The target was a response regulatory domain-containing protein from Azorhizobium.

Target sequence: MASAAYRPDLSDASPTVLVAEDDAFLRLMIADALRDAGITVIEAATADEAFTALAAGLVVHAVFTDVRMPGSMDGVELRRRLGAHWPDLPVVVTSGDLDPTVAAQLPDFVAKPYDLETVVVLILDRLRG

Starting nanobody, numbered sequentially along the chain: QVQLVESGGRLVQTGGSLRLSCAASGDIDSILIQGWFRQAPGKEREFVAAIRWIDNRTYYADSVAGRFTISRDNAKNTVALQMNSLKPEDTAIYYCAALGKLRGGGFEYYWGQGTQVTVSS

Folding the sequences together gives this model.
């Protein structure tokens, strides 16, 4: 081991999570909670912005997205597109008003209101998988 | 419940300064982040500035960074927005807002009634 002082998973590269949330306060709070856990966070205010960044070559290790956001696509459509292009990329979806039958079919869904620590734990778990 | 009351909106000249204030009352210990949004005629409400309660970390929209300063007076439970170098495009209704933590987890948003800021040429 050339550098025994480093923790291998975090000292070499921090995982990057893309947060798509149009509510500015909530986006700031969840992004900071993730950053406090050692995660690099890229923020997007819309699903269109998030998808454009990924299509342009941004590398992320997980996505946390709201469903309803301004623009041409919502978070369910964002998840669908990401699954088609990057099937191993974890995408966690959150909503306060999503149809329960649609929510039940999402592999990772968090109902609003959520606890910040619960989301951080879920994201960390998905980053290990 | 948290109640938010804004004050200080008025007519000012381009290049002028104005200070908005927002007093919080009620269950203020639940507040996580407090700040300001604005809505100009015919536009969507947009984020302006915020201050995080636990450590007073501040956040600014790009359009106001360097011109506006958000601050908190803990003794009076008020958050203020100092607006300098005002431009006509800063004309809007300014709303105080806060995000609070519920006892059972989750969040509750609180909004003030708004205060009008008009910047004339």
């Amino acid at each position: 081991m050339a550098s025994a002082a480093y923790r291998p998973d975090l000292s070499d590269a921090s995982p990057t999570v893309l947060v798509a949330e149009d509510d500015a306060f909530l986006r700031l709070m969840i992004a900071d909670a993730l950053r406090d856990a050692g995660i690099t966070v890229i923020e997007a205010a819309t699903a269109d912005e998030a998808f454009t960044a990924l299509a342009a070559g941004l590398v992320v290790h997980a996505v946390f997205t709201d469903v309803r956001m301004p623009g041409s696509m919502d978070g369910v459509e964002l998840r669908r597109r990401l699954g088609a292009h990057w099937p191993d990329l974890p995408v966690v979806v959150t909503s306060g008003d999503l149809d329960p039958t649609v929510a039940a079919q999402l592999p990772d869904f968090v109902a609003k209101p959520y606890d910040l620590e619960t989301v951080v734990v879920l994201i960390l778990d998905r980053l290990r998988g | 419940q948290v109640q938010l009351v804004e004050s200080g909106g008025r007519l000012v000249q381009t290049g002028g300064s104005l200070r908005l204030s927002c007093a919080a009352s009620g269950d203020i210990d639940s507040i996580l982040i407090q700040g300001w949004f604005r809505q100009a005629p015919g536009k969507e409400r947009e984020f302006v500035a915020a201050i995080r309660w636990i450590d007073n970390r501040t956040y600014y929209a790009d359009s106001v960074a360097g011109r506006f300063t958000i601050s908190r007076d803990n003794a009076k439970n008020t958050v203020a927005l100092q607006m300098n170098s005002l431009k006509p495009e800063d004309t809007a209704i300014y709303y105080c807002a806060a995000l609070g933590k519920l006892r059972g987890g989750g969040f509750e948003y609180y909004w003030g009634q708004g205060t009008q800021v008009t910047v004339s040429s």

Every structure here was a computed model of binder and target, and every outcome a prediction rather than a measurement.

The first candidate carried G35D, at a binder glycine in CDR1 that only grazed the target's Phe25. It came out far behind the starting design in the prediction, and no reliable pose emerged. A carboxylate beside that aromatic ring would probably be both cramped and poorly solvated. The starting design remained the reference.

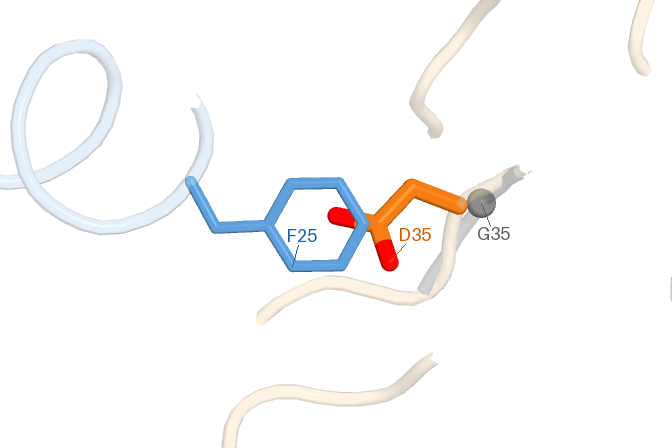
G35D beside the target's Phe25, superposed on the earlier pose, with the old residue in gray, the new one in orange and the target in blue. Throughout, dashed lines are the polar contacts of just the one model drawn; the text goes by what most predictions agree on, which may be fewer bonds.

Next came R57D with L99Y. The binder's Arg57, in CDR2, had formed a salt bridge with the target's Asp32, while Leu99 in CDR3 lay against the target's Phe25 and Leu26. The pair was expected to hurt badly and was dropped. With no dependable pose, either like charges facing each other or an oversized ring at 99 could have been responsible.

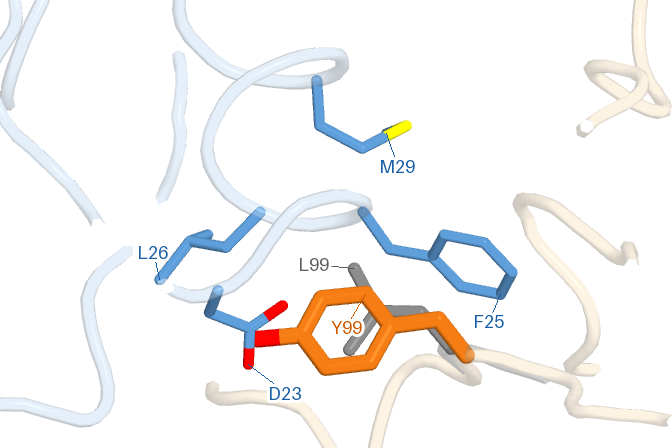
L99Y with the target's Asp23, Phe25, Leu26 and Met29.

D55G removed a CDR2 side chain that had no consistent contact with the target. The prediction hardly moved, and the reference stayed. Glycine made no steady contact either, as one might expect away from the interface.

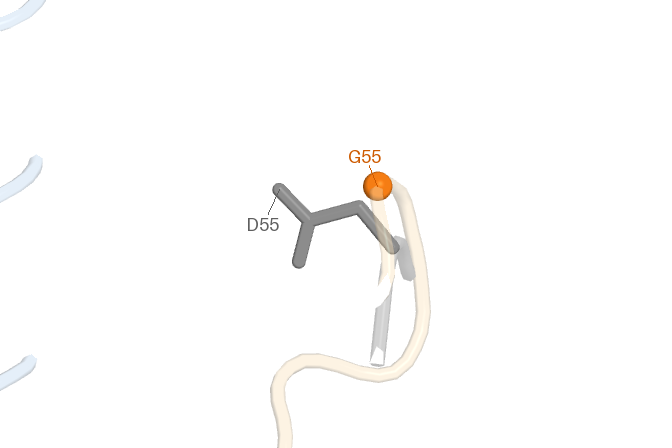
D55G, with no target residue near enough to draw.

R52N and Y109I were tried together. The binder's Arg52, in CDR2, had been salt-bridged to the target's Asp32, and Tyr109 in CDR3 had hydrogen-bonded to the target's Asp23 while resting on it and Phe25. This candidate came out level with the reference and was not kept. Asn52 only brushed the target's Met29, and Ile109 its Asp23. However, the binder's Lys101 reached the target's Pro113, and its Phe107 reached Lys112 and Pro113, perhaps offsetting the losses.

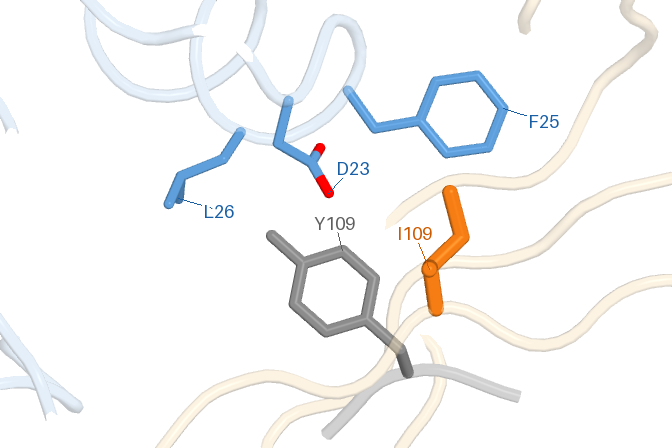
Y109I with the target's Asp23, Phe25 and Leu26.

Another candidate combined G35Y, at the glycine skimming the target's Phe25, with L99A, at the leucine covering Phe25 and Leu26. It fell far behind in the prediction and could not be placed with confidence. Tyrosine may have crowded Phe25, alanine may have left a cavity, or both. Neither was retained.

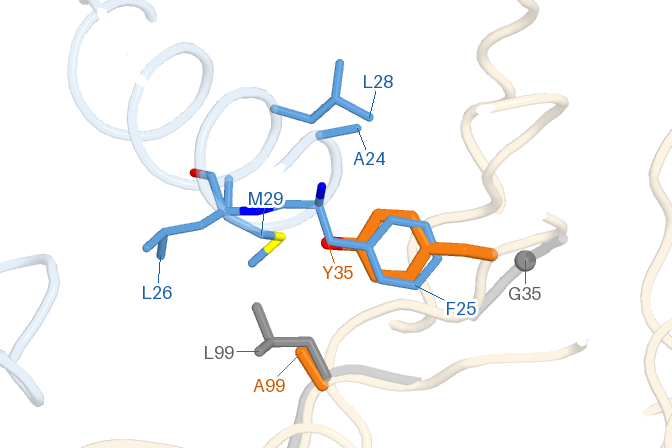
L99A and G35Y superposed on the earlier pose, near the target's Ala24, Phe25, Leu26, Leu28 and Met29.

I33Q was paired with Y59M. The binder's Ile33, in CDR1, had sat against the target's Phe25 and Met29, and Tyr59 in CDR2 against Leu28 and Asp32, with a hydrogen bond to the latter. The combination was expected to hurt and was set aside. Gln33 stayed on Phe25 and hydrogen-bonded to its backbone but lost Met29, while Met59 kept only Leu28. The binder's framework Phe37 also left the target's Ala24. The new hydrogen bond apparently could not make up for the lost contacts.

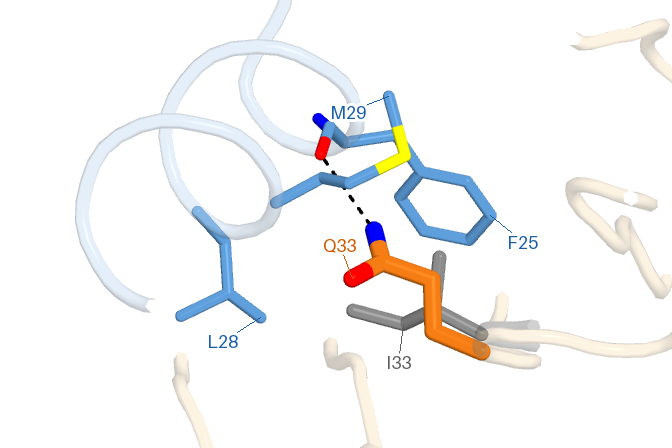
I33Q with the target's Phe25, Leu28 and Met29.

A97Y enlarged an alanine at the base of CDR3 that rested on the target's Phe25. On its own, it put the candidate far behind in the prediction, without a credible pose. The binder's Ala97 probably helped line the hollow that received Phe25, and a tyrosine would have filled that space. Alanine stayed.

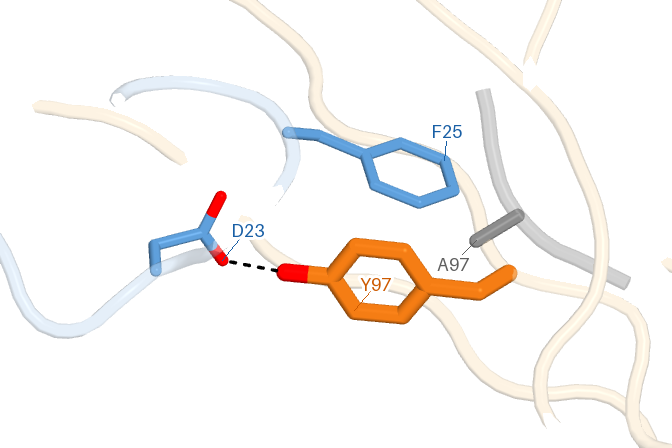
A97Y with the target's Asp23 and Phe25.

Y59F and F107Y then removed a hydroxyl from one ring and added one to another. The binder's Tyr59 had touched the target's Leu28 and hydrogen-bonded to Asp32, while Phe107 in CDR3 had touched Leu26, Tyr114 and Leu116. This candidate came out ahead in the prediction and became the reference. Phe59 held Leu28 without the hydrogen bond, and Tyr107 kept Leu26 and Tyr114 but exchanged Leu116 for Pro113. The binder's Arg52 also settled against the target's Met29. A better fit to the target's loop was plausible, though neither substitution could be credited alone.

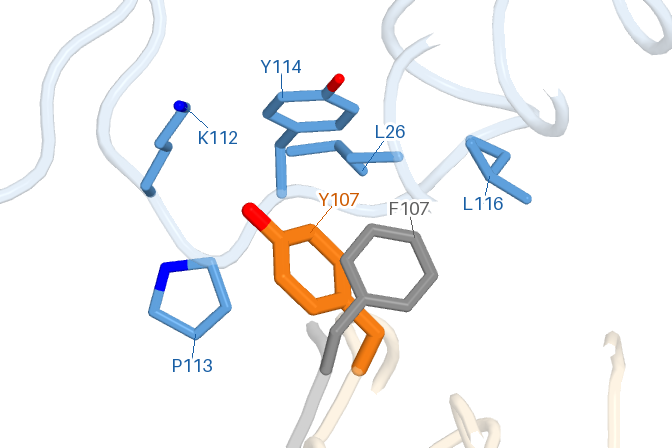
F107Y with the target's Leu26, Lys112, Pro113, Tyr114 and Leu116.

G106Q came with Y109L, both in CDR3. The binder's Gly106 had lightly touched the target's Pro113, Tyr114 and Asp115, and Tyr109 still rested on Phe25 and hydrogen-bonded to Asp23. Together they were expected to hurt, and neither was kept. Gln106 only grazed Pro113, and Leu109 made glancing contacts with no hydrogen bond, a possible cause of the setback. Elsewhere the binder's Arg57 gained a salt bridge to the target's Asp36 and Tyr107 a hydrogen bond to the Tyr114 backbone, but packing against Ala24, Leu28 and Met29 thinned.

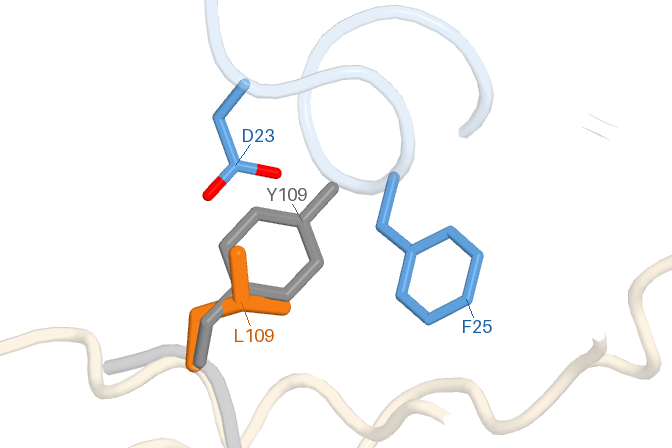
Y109L with the target's Asp23 and Phe25, the old binder superposed on the new pose.

Y109N changed only that tyrosine, with its contacts to the target's Asp23 and Phe25. It was expected to help and was carried into the reference. Asn109 gave up the ring packing but kept a hydrogen bond to Asp23, suggesting that a compact donor suited this acidic loop residue. The binder's Lys101 reached the target's Pro113. Arg57 reached Asp36, and packing against Ala24, Leu28 and Met29 thinned, but those shifts had also appeared in the preceding candidate and could not alone explain the gain.

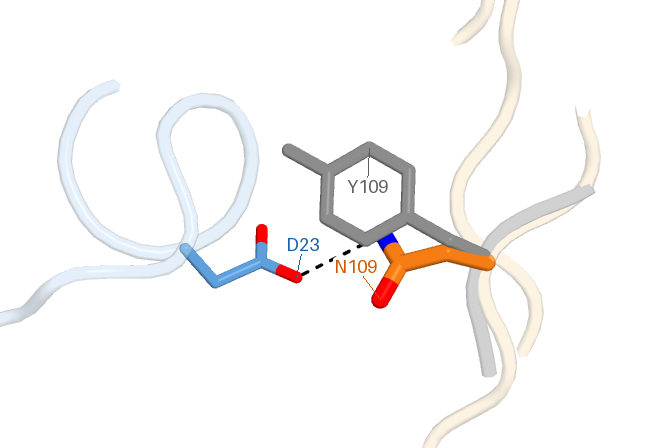
Y109N with the target's Asp23, the old binder superposed on the new pose.

I33N and A98N followed, replacing the binder's isoleucine on the target's Phe25 and Met29 and a CDR3 alanine at the fringe of Phe25. The prediction placed this candidate far behind, so the reference stood. Like glutamine before it, Asn33 hydrogen-bonded to the Phe25 backbone and lost Met29, while Asn98 remained marginal. Amides probably suited this nonpolar patch poorly, though their separate costs were unknown.

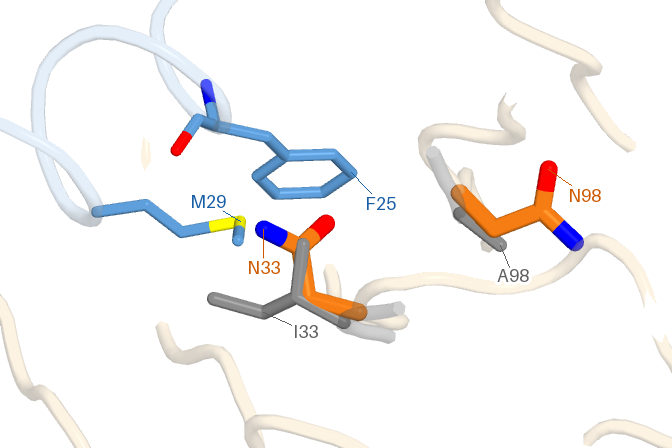
I33N and A98N with the target's Phe25 and Met29.

The next candidate held F59T and Y107W. By now the binder's Phe59 lay on the target's Leu28 and Asp32, while Tyr107 lay on Leu26, Lys112 and Pro113 and hydrogen-bonded to the Tyr114 backbone. It came out behind in the prediction and was discarded. Trp107 preserved those interactions and added packing on Tyr114, but Thr59 kept only Leu28. Despite some packing gains elsewhere, the binder's Arg57 lost its Asp36 salt bridge and Lys101 left Pro113. The smaller residue at 59 was a reasonable suspect, without the tryptophan being cleared.

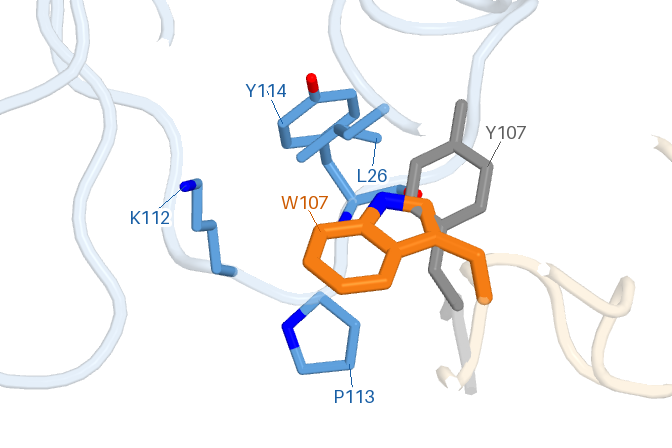
Y107W with the target's Leu26, Lys112, Pro113 and Tyr114, the old binder superposed on the new pose.

I33L and Y107N altered the binder's isoleucine on the target's Phe25 and Met29 and its tyrosine spanning Leu26 and the Lys112 to Tyr114 loop. A large loss was expected, and the reference was unchanged. Leu33 kept both partners, whereas Asn107 let go of the loop and scarcely reached Leu26. The missing ring therefore seemed the likelier cause.

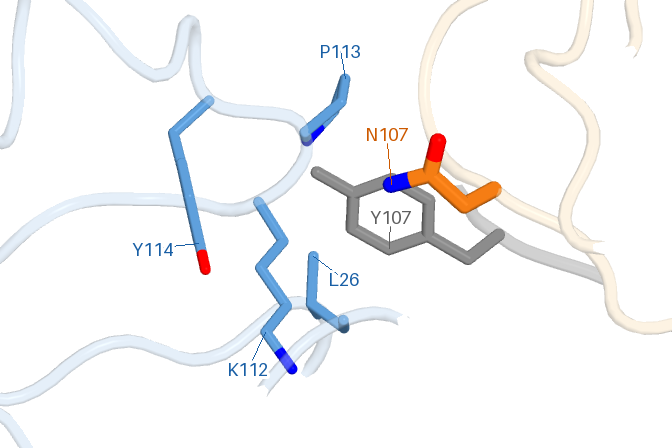
Y107N with the target's Leu26, Lys112, Pro113 and Tyr114.

R52I with G106K replaced the binder's arginine bridging to the target's Asp32 and its glycine skirting Pro113. The predicted result was essentially a tie, and neither substitution was adopted. Ile52 only brushed Met29 and Asp32, and Lys106 stayed peripheral. Once again, the salt bridge from 52 appeared dispensable.

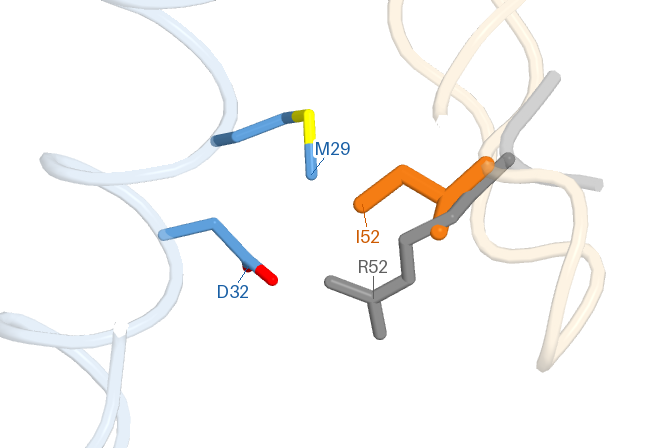
R52I with the target's Met29 and Asp32.

R52M revisited that arginine on the target's Asp32, together with L99I at the binder's leucine on Phe25 and Leu26. The candidate came out behind in the prediction and went no further. Met52 lay across Leu28, Met29 and Asp32, and Ile99 added Met29 to the leucine's partners. Other packing grew too, but the binder's Arg57 lost its Asp36 salt bridge, and both it and Phe59 lost packing on Asp32. The added nonpolar contact may have come at the expense of that acidic end of the site.

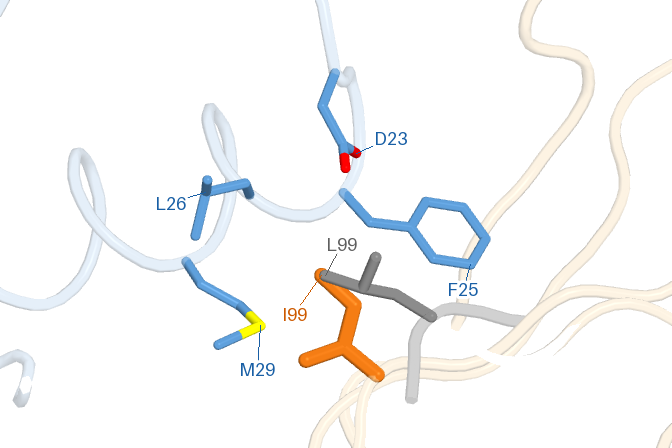
L99I with the target's Asp23, Phe25, Leu26 and Met29.

D55G returned alongside K101I. The binder's Asp55 still had no steady partner, and Lys101 in CDR3 leaned on the target's Pro113. This pair was expected to help, and both substitutions entered the reference. Gly55 stayed clear of the target, Ile101 remained on Pro113, and the binder's Arg52 traded its Asp32 salt bridge for packing on Met29. Since D55G had been neutral in the starting design, K101I was the likelier contributor. Isoleucine could cover the proline ring without bringing a charge near the target's Lys112.

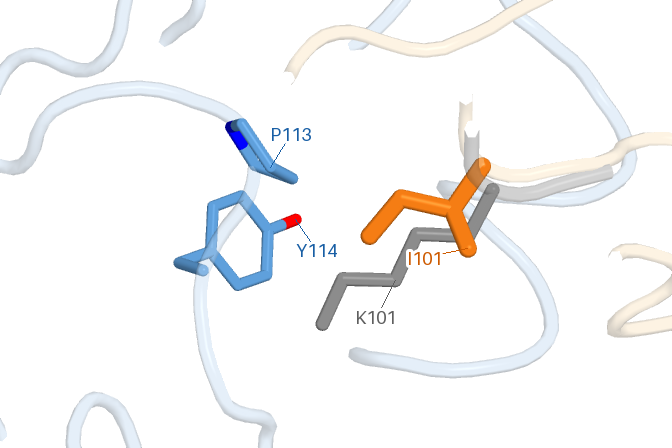
K101I with the target's Pro113 and Tyr114.

F59Y and I101K restored the original residues where the binder's Phe59 met the target's Leu28 and Asp32 and its Ile101 met Pro113. The reversal came out behind in the prediction and was not kept. Tyr59 recovered its hydrogen bond to Asp32, Arg52 regained its salt bridge, and Lys101 still touched Pro113. The contacts alone did not explain the loss, although it fitted a preference for nonpolar side chains at one or both positions.

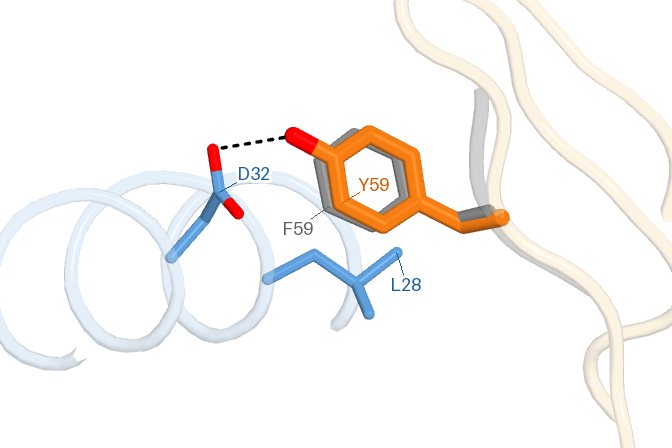
F59Y with the target's Leu28 and Asp32.

F59W enlarged the binder's ring over the target's Leu28 and Asp32. It was expected to make no real difference, so phenylalanine stayed. Trp59 touched the same residues, suggesting room for a larger ring but little to gain from it.

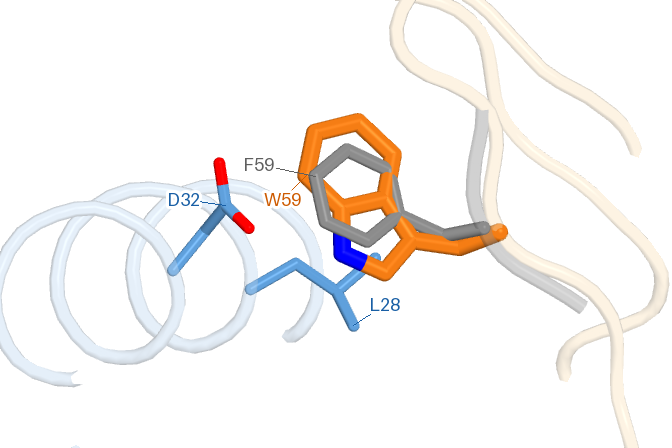
F59W with the target's Leu28 and Asp32.

The best design overall carried D55G, Y59F, K101I, F107Y and Y109N. It came out far ahead of the starting nanobody in the prediction, with a confidently modeled interface.

Final sequence: QVQLVESGGRLVQTGGSLRLSCAASGDIDSILIQGWFRQAPGKEREFVAAIRWIGNRTFYADSVAGRFTISRDNAKNTVALQMNSLKPEDTAIYYCAALGILRGGGYENYWGQGTQVTVSS

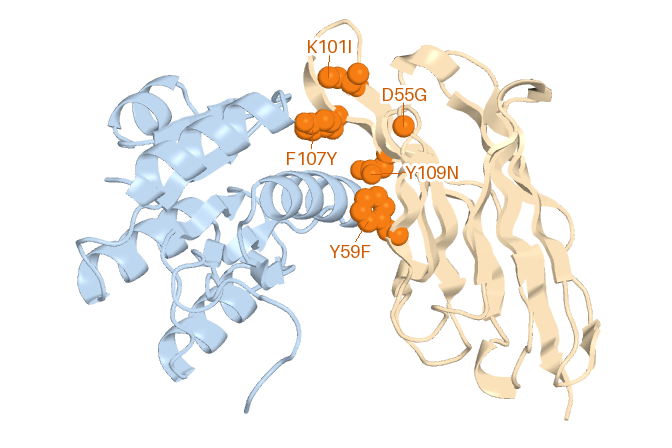
The final complex, with the target in pale blue, the binder in pale orange and side chains that differ from the start as orange spheres.

The predictions favored a binder that enclosed the target's helical Phe25 and its neighbors Ala24, Leu26, Leu28 and Met29 in a close-fitting nonpolar surface. The binder's Leu32, Ile33, Ala50, Ala97 and Leu99 supplied it, together with framework Phe37 and Phe47. Positions 35 and 97 were best left small, and 33 and 99 aliphatic and medium-sized. Against the target's Lys112 to Tyr114 loop, the favored arrangement was isoleucine at 101 and an aromatic at 107, where tyrosine also hydrogen-bonded to the backbone. Phenylalanine or tryptophan at 59 covered the target's Leu28.

The favored polar contacts lay at the edges, with the binder's Asn109 donating to the target's Asp23 and Arg57 pairing with Asp32 and Asp36. Hydrogen bonds or salt bridges to Asp32 from 52 and 59 appeared optional. The predictions argued against bulk or charge beside Phe25 and, less directly because the substitutions came in pairs, against amides at 33, an acid at 57 and loss of the ring at 59 or 107.